# Reading an antibody interface, one mutation at a time

The target is a putative addiction module antidote protein from Pseudomonadota.

Target sequence: MTLYARMEEAPDDAAFIAAALGDIARARGMSQLARDTGLGRESLYKALSGEGNPSFGTILKVIHALGLKLTATPAGPS

Starting antibody Fv, numbered sequentially along each chain: VH: QVQLVQSGAEVKKPGASVKVSCKASGYTFAVFIIHWVRQAPGQGLEWMGYIKPLYGETKYNEKFKGKATMTSDTSASTAYMELSSLRSDDTAVYYCARSIMVSPSLDYWGQGTTVTVSS VL: DIVMTQSPSTLSASVGDRVTITCKASQSIEDFLAWYQQKPGKAPKLLISDADFLRSGVPSRFSGSGSGTEFTLTISSLQPDDFATYFCQQGYDDSLTFGQGTKLEIK

The predicted pose of the binder on its target:
């Protein structure tokens, strides 16, 4: 399974998405992520633990540092 | 208040199998990694492997491949480890412990399950 | 496999002493090192993550330092509650490895 497929498999829930980003971040390297985002290691741990309530700005910084781009697609008719 | 509660002590004969449970409470079970660590009598800690309940993904220490099988039941917030073909040197205390996906530190531990294998 | 070697295996000390336990990795693990305390019959307790980050609820007399291959756990003024076995653990790769442990005994 590719690292980025984990984002697609995660339930559409803030805790699950944060944890999936954390899994990708650990595989890519936490030291590099801290440098690229300008965030402390502990702040990243809280943001990506699945138990935090990170700001959208924090999550977006992480997404960009991982080489991802946030997009939105319309929800289908249910 | 995060808690991991393990199943009770087991006494087994060589060749049998045992399944240890680790029930989690106080947090969202699926988004944390559950690790299994053993400690033989008077010995140090030995990492056996993990399960990521979010994906059902497992990784085993090579030493325990074929010996240990790790599973989870997210609806029950419970992780399991089964040990097969027990031998006397499988006698140990077995711990479950958790980590967040992003950090390898084991922040909460179960109380341990003693498995004794004797003829 | 990354091998973690602790020294000493046993350390005798008195209340009030400053004690240092060393952990050496067989290759660089950057700062992906944790320290645990274990008392007889109990599960280990996480003291320090990321080589030097003191966990919540752990007394400030505990500190960690190091990076790369060599790490230390220091207790600045030993208390009776500190007599236990201490383990380091690397988490640099996706496989965790513990040091063999250091038993801290009352002199």
């Amino acid at each position: 399974m590719t690292l980025y497929a984990r984002m697609e498999e995660a339930p559409d829930d803030a805790a699950f998405i944060a944890a999936a980003l954390g899994d990708i971040a650990r595989a890519r390297g936490m030291s590099q992520l801290a440098r690229d985002t300008g965030l402390g290691r502990e702040s990243l741990y809280k943001a990506l633990s699945g138990e935090g309530n990170p700001s959208f700005g924090t999550i977006l910084k992480v997404i960009h540092a991982l080489g991802l781009k946030l997009t939105a697609t319309p929800a289908g008719p249910s | 208040q995060v808690q991991l509660v393990q199943s009770g002590a087991e006494v087994k004969k060589p060749g049998a199998s045992v399944k240890v449970s680790c029930k989690a409470s106080g947090y969202t079970f699926a988004v944390f990694i559950i690790h299994w660590v053993r400690q033989a009598p008077g010995q140090g800690l030995e990492w056996m492997g993990y399960i990521k309940p979010l994906y059902g993904e497992t990784k085993y220490n090579e030493k325990f491949k074929g010996k240990a099988t790790m599973t989870s039941d997210t609806s029950a917030s419970t992780a399991y480890m089964e040990l097969s073909s027990l031998r006397s040197d499988d006698t140990a205390v077995y711990y479950c412990a958790r980590s967040i996906m992003v950090s390898p530190s084991l922040d909460y531990w179960g109380q341990g399950t003693t498995v004794t294998v004797s003829s | 496999d990354i091998v973690m070697t602790q020294s000493p295996s046993t350390l005798s000390a008195s209340v009030g002493d400053r004690v240092t336990i060393t952990c050496k990795a067989s290759q660089s693990i950057e700062d992906f090192l944790a320290w645990y305390q274990q008392k007889p019959g109990k599960a280990p307790k996480l003291l320090i993550s990321d080589a030097d980050f003191l966990r919540s609820g752990v007394p400030s007399r505990f500190s960690g330092s190091g990076s790369g291959t060599e790490f230390t756990l220091t207790i600045s003024s030993l208390q009776p509650d500190d007599f236990a076995t201490y383990f380091c653990q690397q988490g640099y790769d996706d496989s965790l490895t513990f040091g063999q442990g250091t038993k801290l005994e009352i002199k």

Every structure and binding effect here comes from a prediction model, so each is a plausible guess rather than a measurement.

## The heavy chain's CDR-H3 loop

The first mutant, heavy P104→Y, outperforms the starting design in silico. Proline rests against target R26, and tyrosine keeps that partner, perhaps suiting it better because an aromatic ring offers arginine a broad, flat surface. Light D94 also gains a salt bridge to R26, among other shifts, so the benefit may be partly indirect. This mutant becomes the baseline on which the next mutation is made.

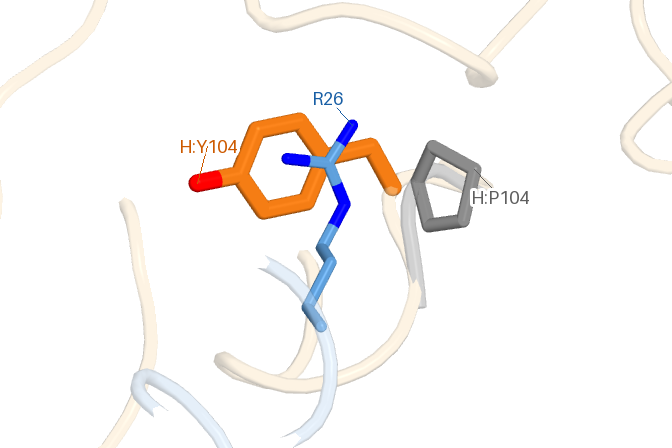
Heavy P104→Y beside target R26, with the old side chain in gray, the new one in orange and the target residue in blue. Only one of the repeated predictions is pictured each time, with dashes for its possible hydrogen bonds; the text counts only contacts that most of the models share.

Heavy S103→R is about level with the baseline by the score. Both side chains lie against target Y45, and arginine adds a salt bridge to target E42. Pairing charges means stripping some water from each, a cost that may cancel the gain here. Serine stays.

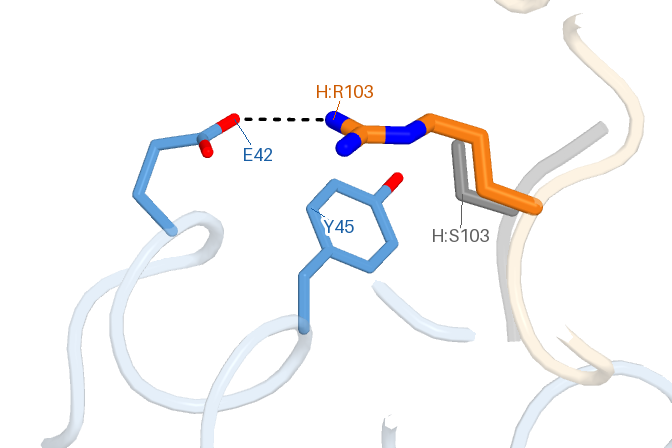
Heavy S103→R with target E42 and Y45.

Two residues along, heavy S105→R is superior by the score. This serine has no consistent partner, whereas arginine reaches a target helix, pairing with E42 and leaning on Y45. Unlike the mutation at heavy 103, it brings an idle position into the interface, which may outweigh a lost hydrogen bond between heavy Y55 and target D23. It joins the baseline.

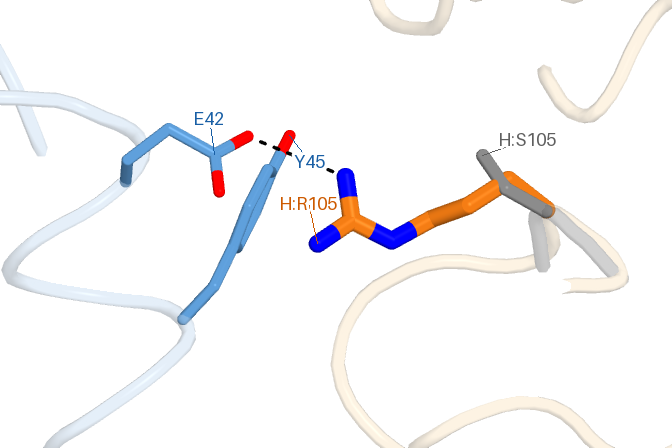
Heavy S105→R with target E42 and Y45.

## Across the heavy chain's binding surface

Heavy Y55→K, in CDR-H2, underperforms the baseline by a wide margin in silico. Tyrosine sits against both R6 and E9 of the target. Lysine forms a salt bridge with E9 but gives up R6. A neutral ring probably suits this patch of mixed charges better than a flexible, positive side chain, and tyrosine is retained.

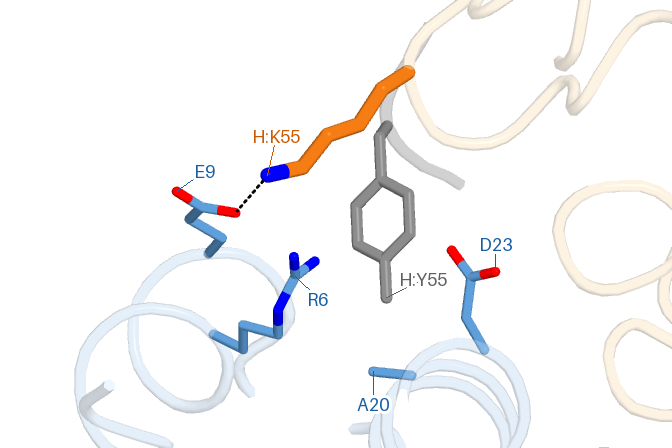
Heavy Y55→K among target R6, E9, A20 and D23.

Heavy M101→G is far inferior by the score. Methionine lies across target A19 and D23, one helical turn apart, while glycine only grazes target R26. Removing the side chain likely leaves a gap against the helix and may loosen CDR-H3 as well. The baseline keeps methionine.

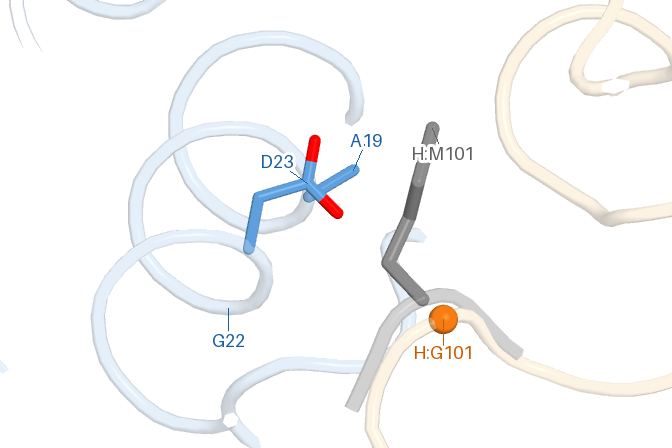
Heavy M101→G with target A19, G22 and D23.

With heavy R105→A, the design underperforms in silico. Alanine loses both the salt bridge to target E42 and the packing against target Y45. Like the original serine, it appears too short to reach them, so arginine remains.

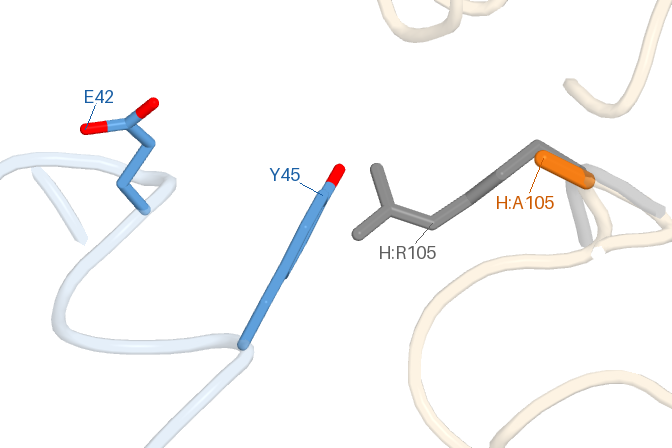
Heavy R105→A with target E42 and Y45.

Heavy F32→K, in CDR-H1, leaves the score essentially unchanged. Lysine touches E51, in a target loop, as phenylalanine does, and forms no salt bridge with it. Placing opposite charges near each other does not guarantee that they pair. The mutation is not kept.

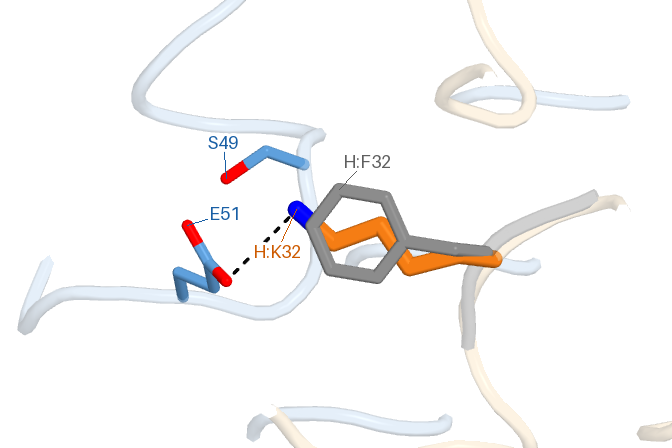
Heavy F32→K near target S49 and E51.

## Polar contacts on both chains

Light D93→Q, in CDR-L3, ties with the baseline in silico. Before and after, this position makes a backbone hydrogen bond with target R26, which may explain why the side chain's charge matters little. Aspartate stays.

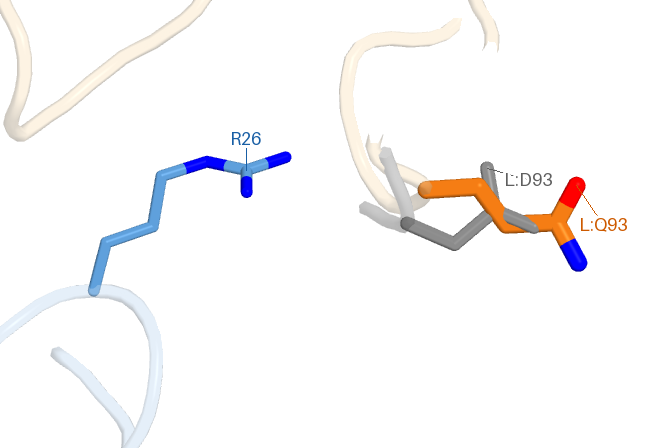
Light D93→Q beside target R26.

The heavy R98→V mutant is greatly inferior by the score and is set aside. In this baseline arginine only brushes target E51, and valine has no lasting contact, a difference too small to explain the result. Arginine does pair with E51 in some other variants, and its place at the base of CDR-H3 suggests it could also support the loop's shape.

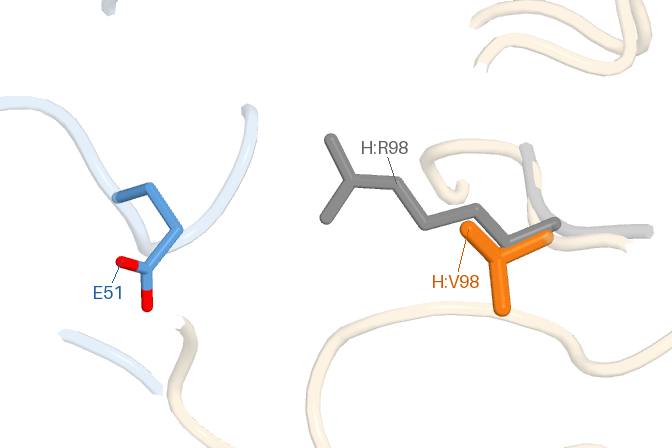
Heavy R98→V near target E51.

Heavy K52→Q underperforms severely in silico. Lysine forms a salt bridge with target D23, despite sitting near the positive charge of target R6. Glutamine removes that repulsion but holds on to neither residue, and more distant contacts slip too, including light F32 against target M30. The bridge seems worth much more than the repulsion costs, and lysine is retained.

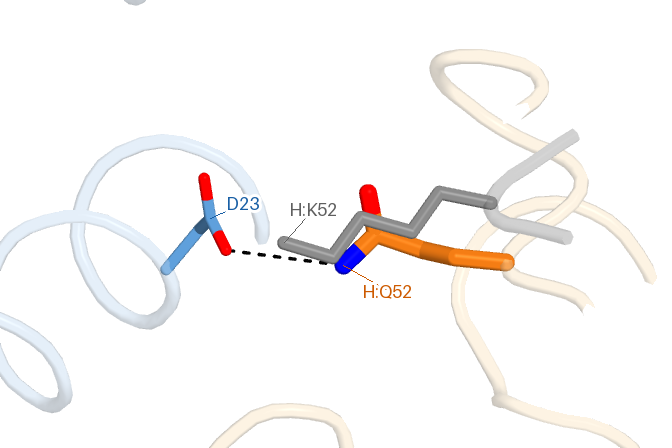
Heavy K52→Q beside target D23.

Heavy Y55→I is inferior to the baseline by the score. Isoleucine meets target L3 in place of R6 and E9, while heavy A30 and V31 lose their hold on target F16. With both a charged and a branched hydrophobic replacement falling short, this site seems to prefer the reach and flat shape of tyrosine, which stays.

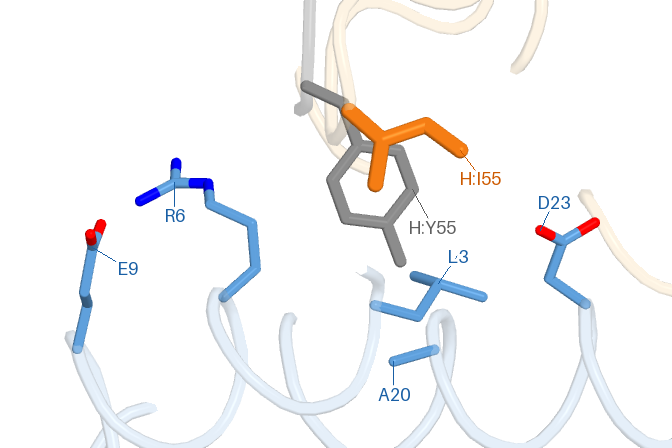
Heavy Y55→I among target L3, R6, E9, A20 and D23.

## The light chain's loops

Light E30→Q, in CDR-L1, underperforms in silico. Glutamate makes a hydrogen bond with target S31, which fades to a glancing touch with glutamine. The two side chains are nearly the same size, so the likely difference is that a charged carboxylate accepts the bond more readily than an amide. Glutamate remains.

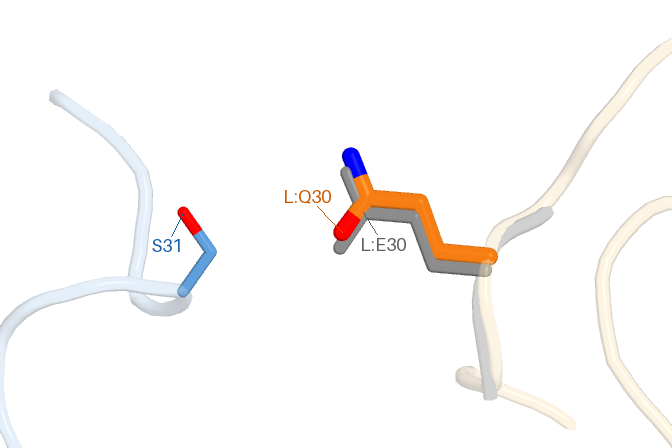
Light E30→Q beside target S31.

By the score, light G91→Y is on a par with the baseline. The backbone hydrogen bond to target R26 survives, although the one from neighboring light Y92 is lost. There appears to be room for the ring, but it finds no new partner on the target and is not carried forward.

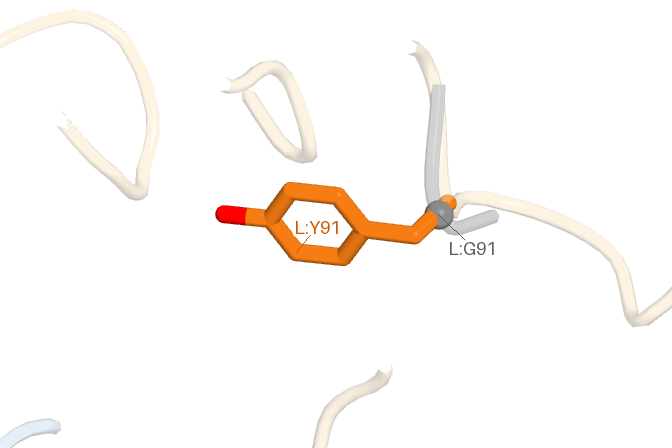
Light G91→Y, with no target residue close enough to be drawn.

Light D50→Y, in CDR-L2, is far inferior by the score. Aspartate forms a salt bridge with target R41 and both packs against and hydrogen bonds to target Y45, although it lies near the like charge of target E42. With tyrosine, the complex cannot be placed reliably, so there are no new contacts to read. Lost charge and added bulk are both plausible causes, and aspartate stays.

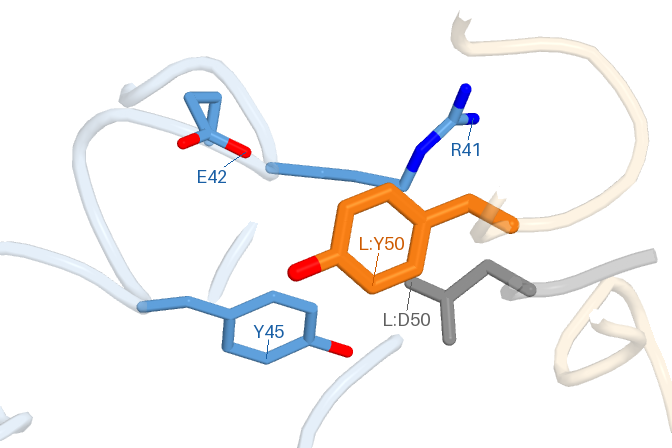
Light D50→Y with target R41, E42 and Y45.

Light G91→L outperforms the baseline in silico and is carried forward. Locally it resembles the tyrosine mutant, keeping its backbone bond to target R26 while light Y92 loses its own. Farther away, heavy T28 regains target F16 and heavy R98 forms its salt bridge with target E51, while heavy V31 leaves target G50. Leucine may settle the two chains' loops in a way that glycine and tyrosine do not, but its direct contacts do not explain the gain.

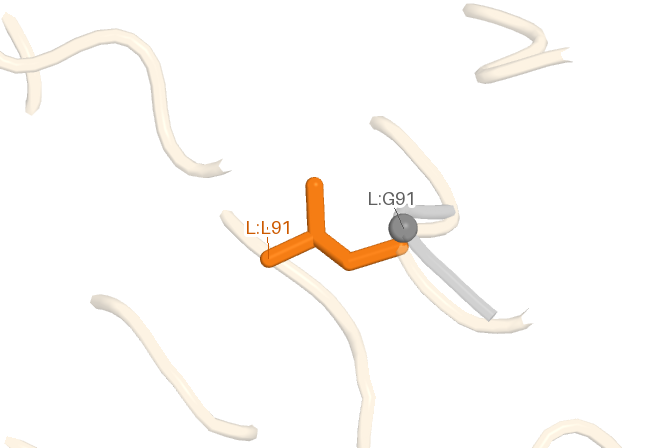
Light G91→L, with no target residue near enough to show.

Light D93→Q, now tested alongside light L91, again makes no real difference to the score. The backbone hydrogen bond to target R26 persists, supporting the idea that this side chain contributes little in either setting. The baseline keeps aspartate.

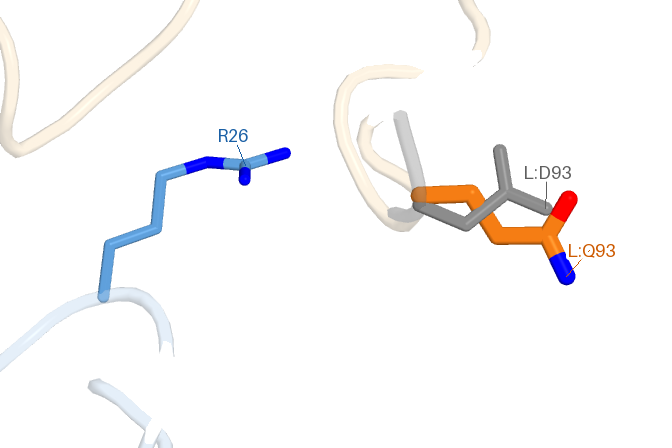
Light D93→Q with target R26.

## Where CDR-H3 meets target Y45

Heavy R105→Y performs about as well as the baseline in silico, so arginine stays. Tyrosine gives up the salt bridge to target E42 but still lies against target Y45. Since serine and alanine both trail arginine, reaching Y45 may matter more than carrying a charge. New hydrogen bonds elsewhere, from heavy T28 to target E51 and heavy Y55 to target D23, could also compensate.

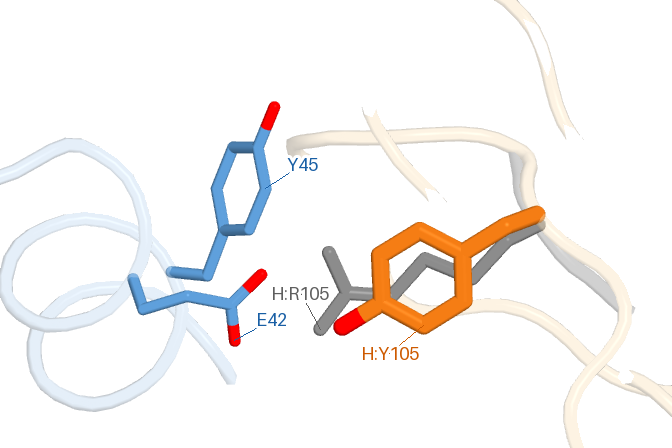
Heavy R105→Y with target E42 and Y45.

## The interface as a whole

The best design of the series combines heavy P104→Y, heavy S105→R and light G91→L. It is far superior to the starting design by the score, and its interface is predicted with confidence.

Final sequence: VH: QVQLVQSGAEVKKPGASVKVSCKASGYTFAVFIIHWVRQAPGQGLEWMGYIKPLYGETKYNEKFKGKATMTSDTSASTAYMELSSLRSDDTAVYYCARSIMVSYRLDYWGQGTTVTVSS VL: DIVMTQSPSTLSASVGDRVTITCKASQSIEDFLAWYQQKPGKAPKLLISDADFLRSGVPSRFSGSGSGTEFTLTISSLQPDDFATYFCQQLYDDSLTFGQGTKLEIK

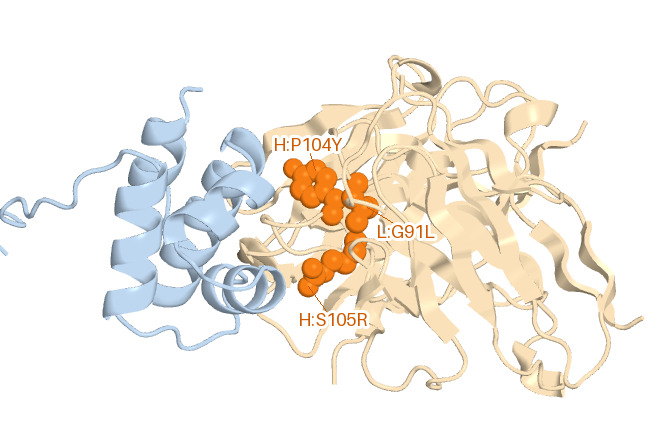
The final complex, with the target in pale blue, the antibody in pale orange and the side chains that differ from the start as orange spheres.

The predictions favor substantial side chains laid against the target's helices: methionine at heavy 101 on A19 and D23, tyrosine at heavy 104 on R26, tyrosine at heavy 55 on R6 and E9, and arginine or tyrosine at heavy 105 on Y45. At light 91 they prefer leucine to glycine or tyrosine, possibly for indirect reasons.

They also favor particular charges: heavy K52 facing target D23, heavy R98 near target E51, light D50 against target R41 and Y45, and light E30 at target S31. Heavy 32, heavy 103 and light 93 each tolerate the one replacement tried.

For predicted binding, the things to avoid are neutralizing those key charges, trimming heavy 101 or 105 to a tiny residue, and trading the ring at heavy 55 for a salt bridge or a branched side chain.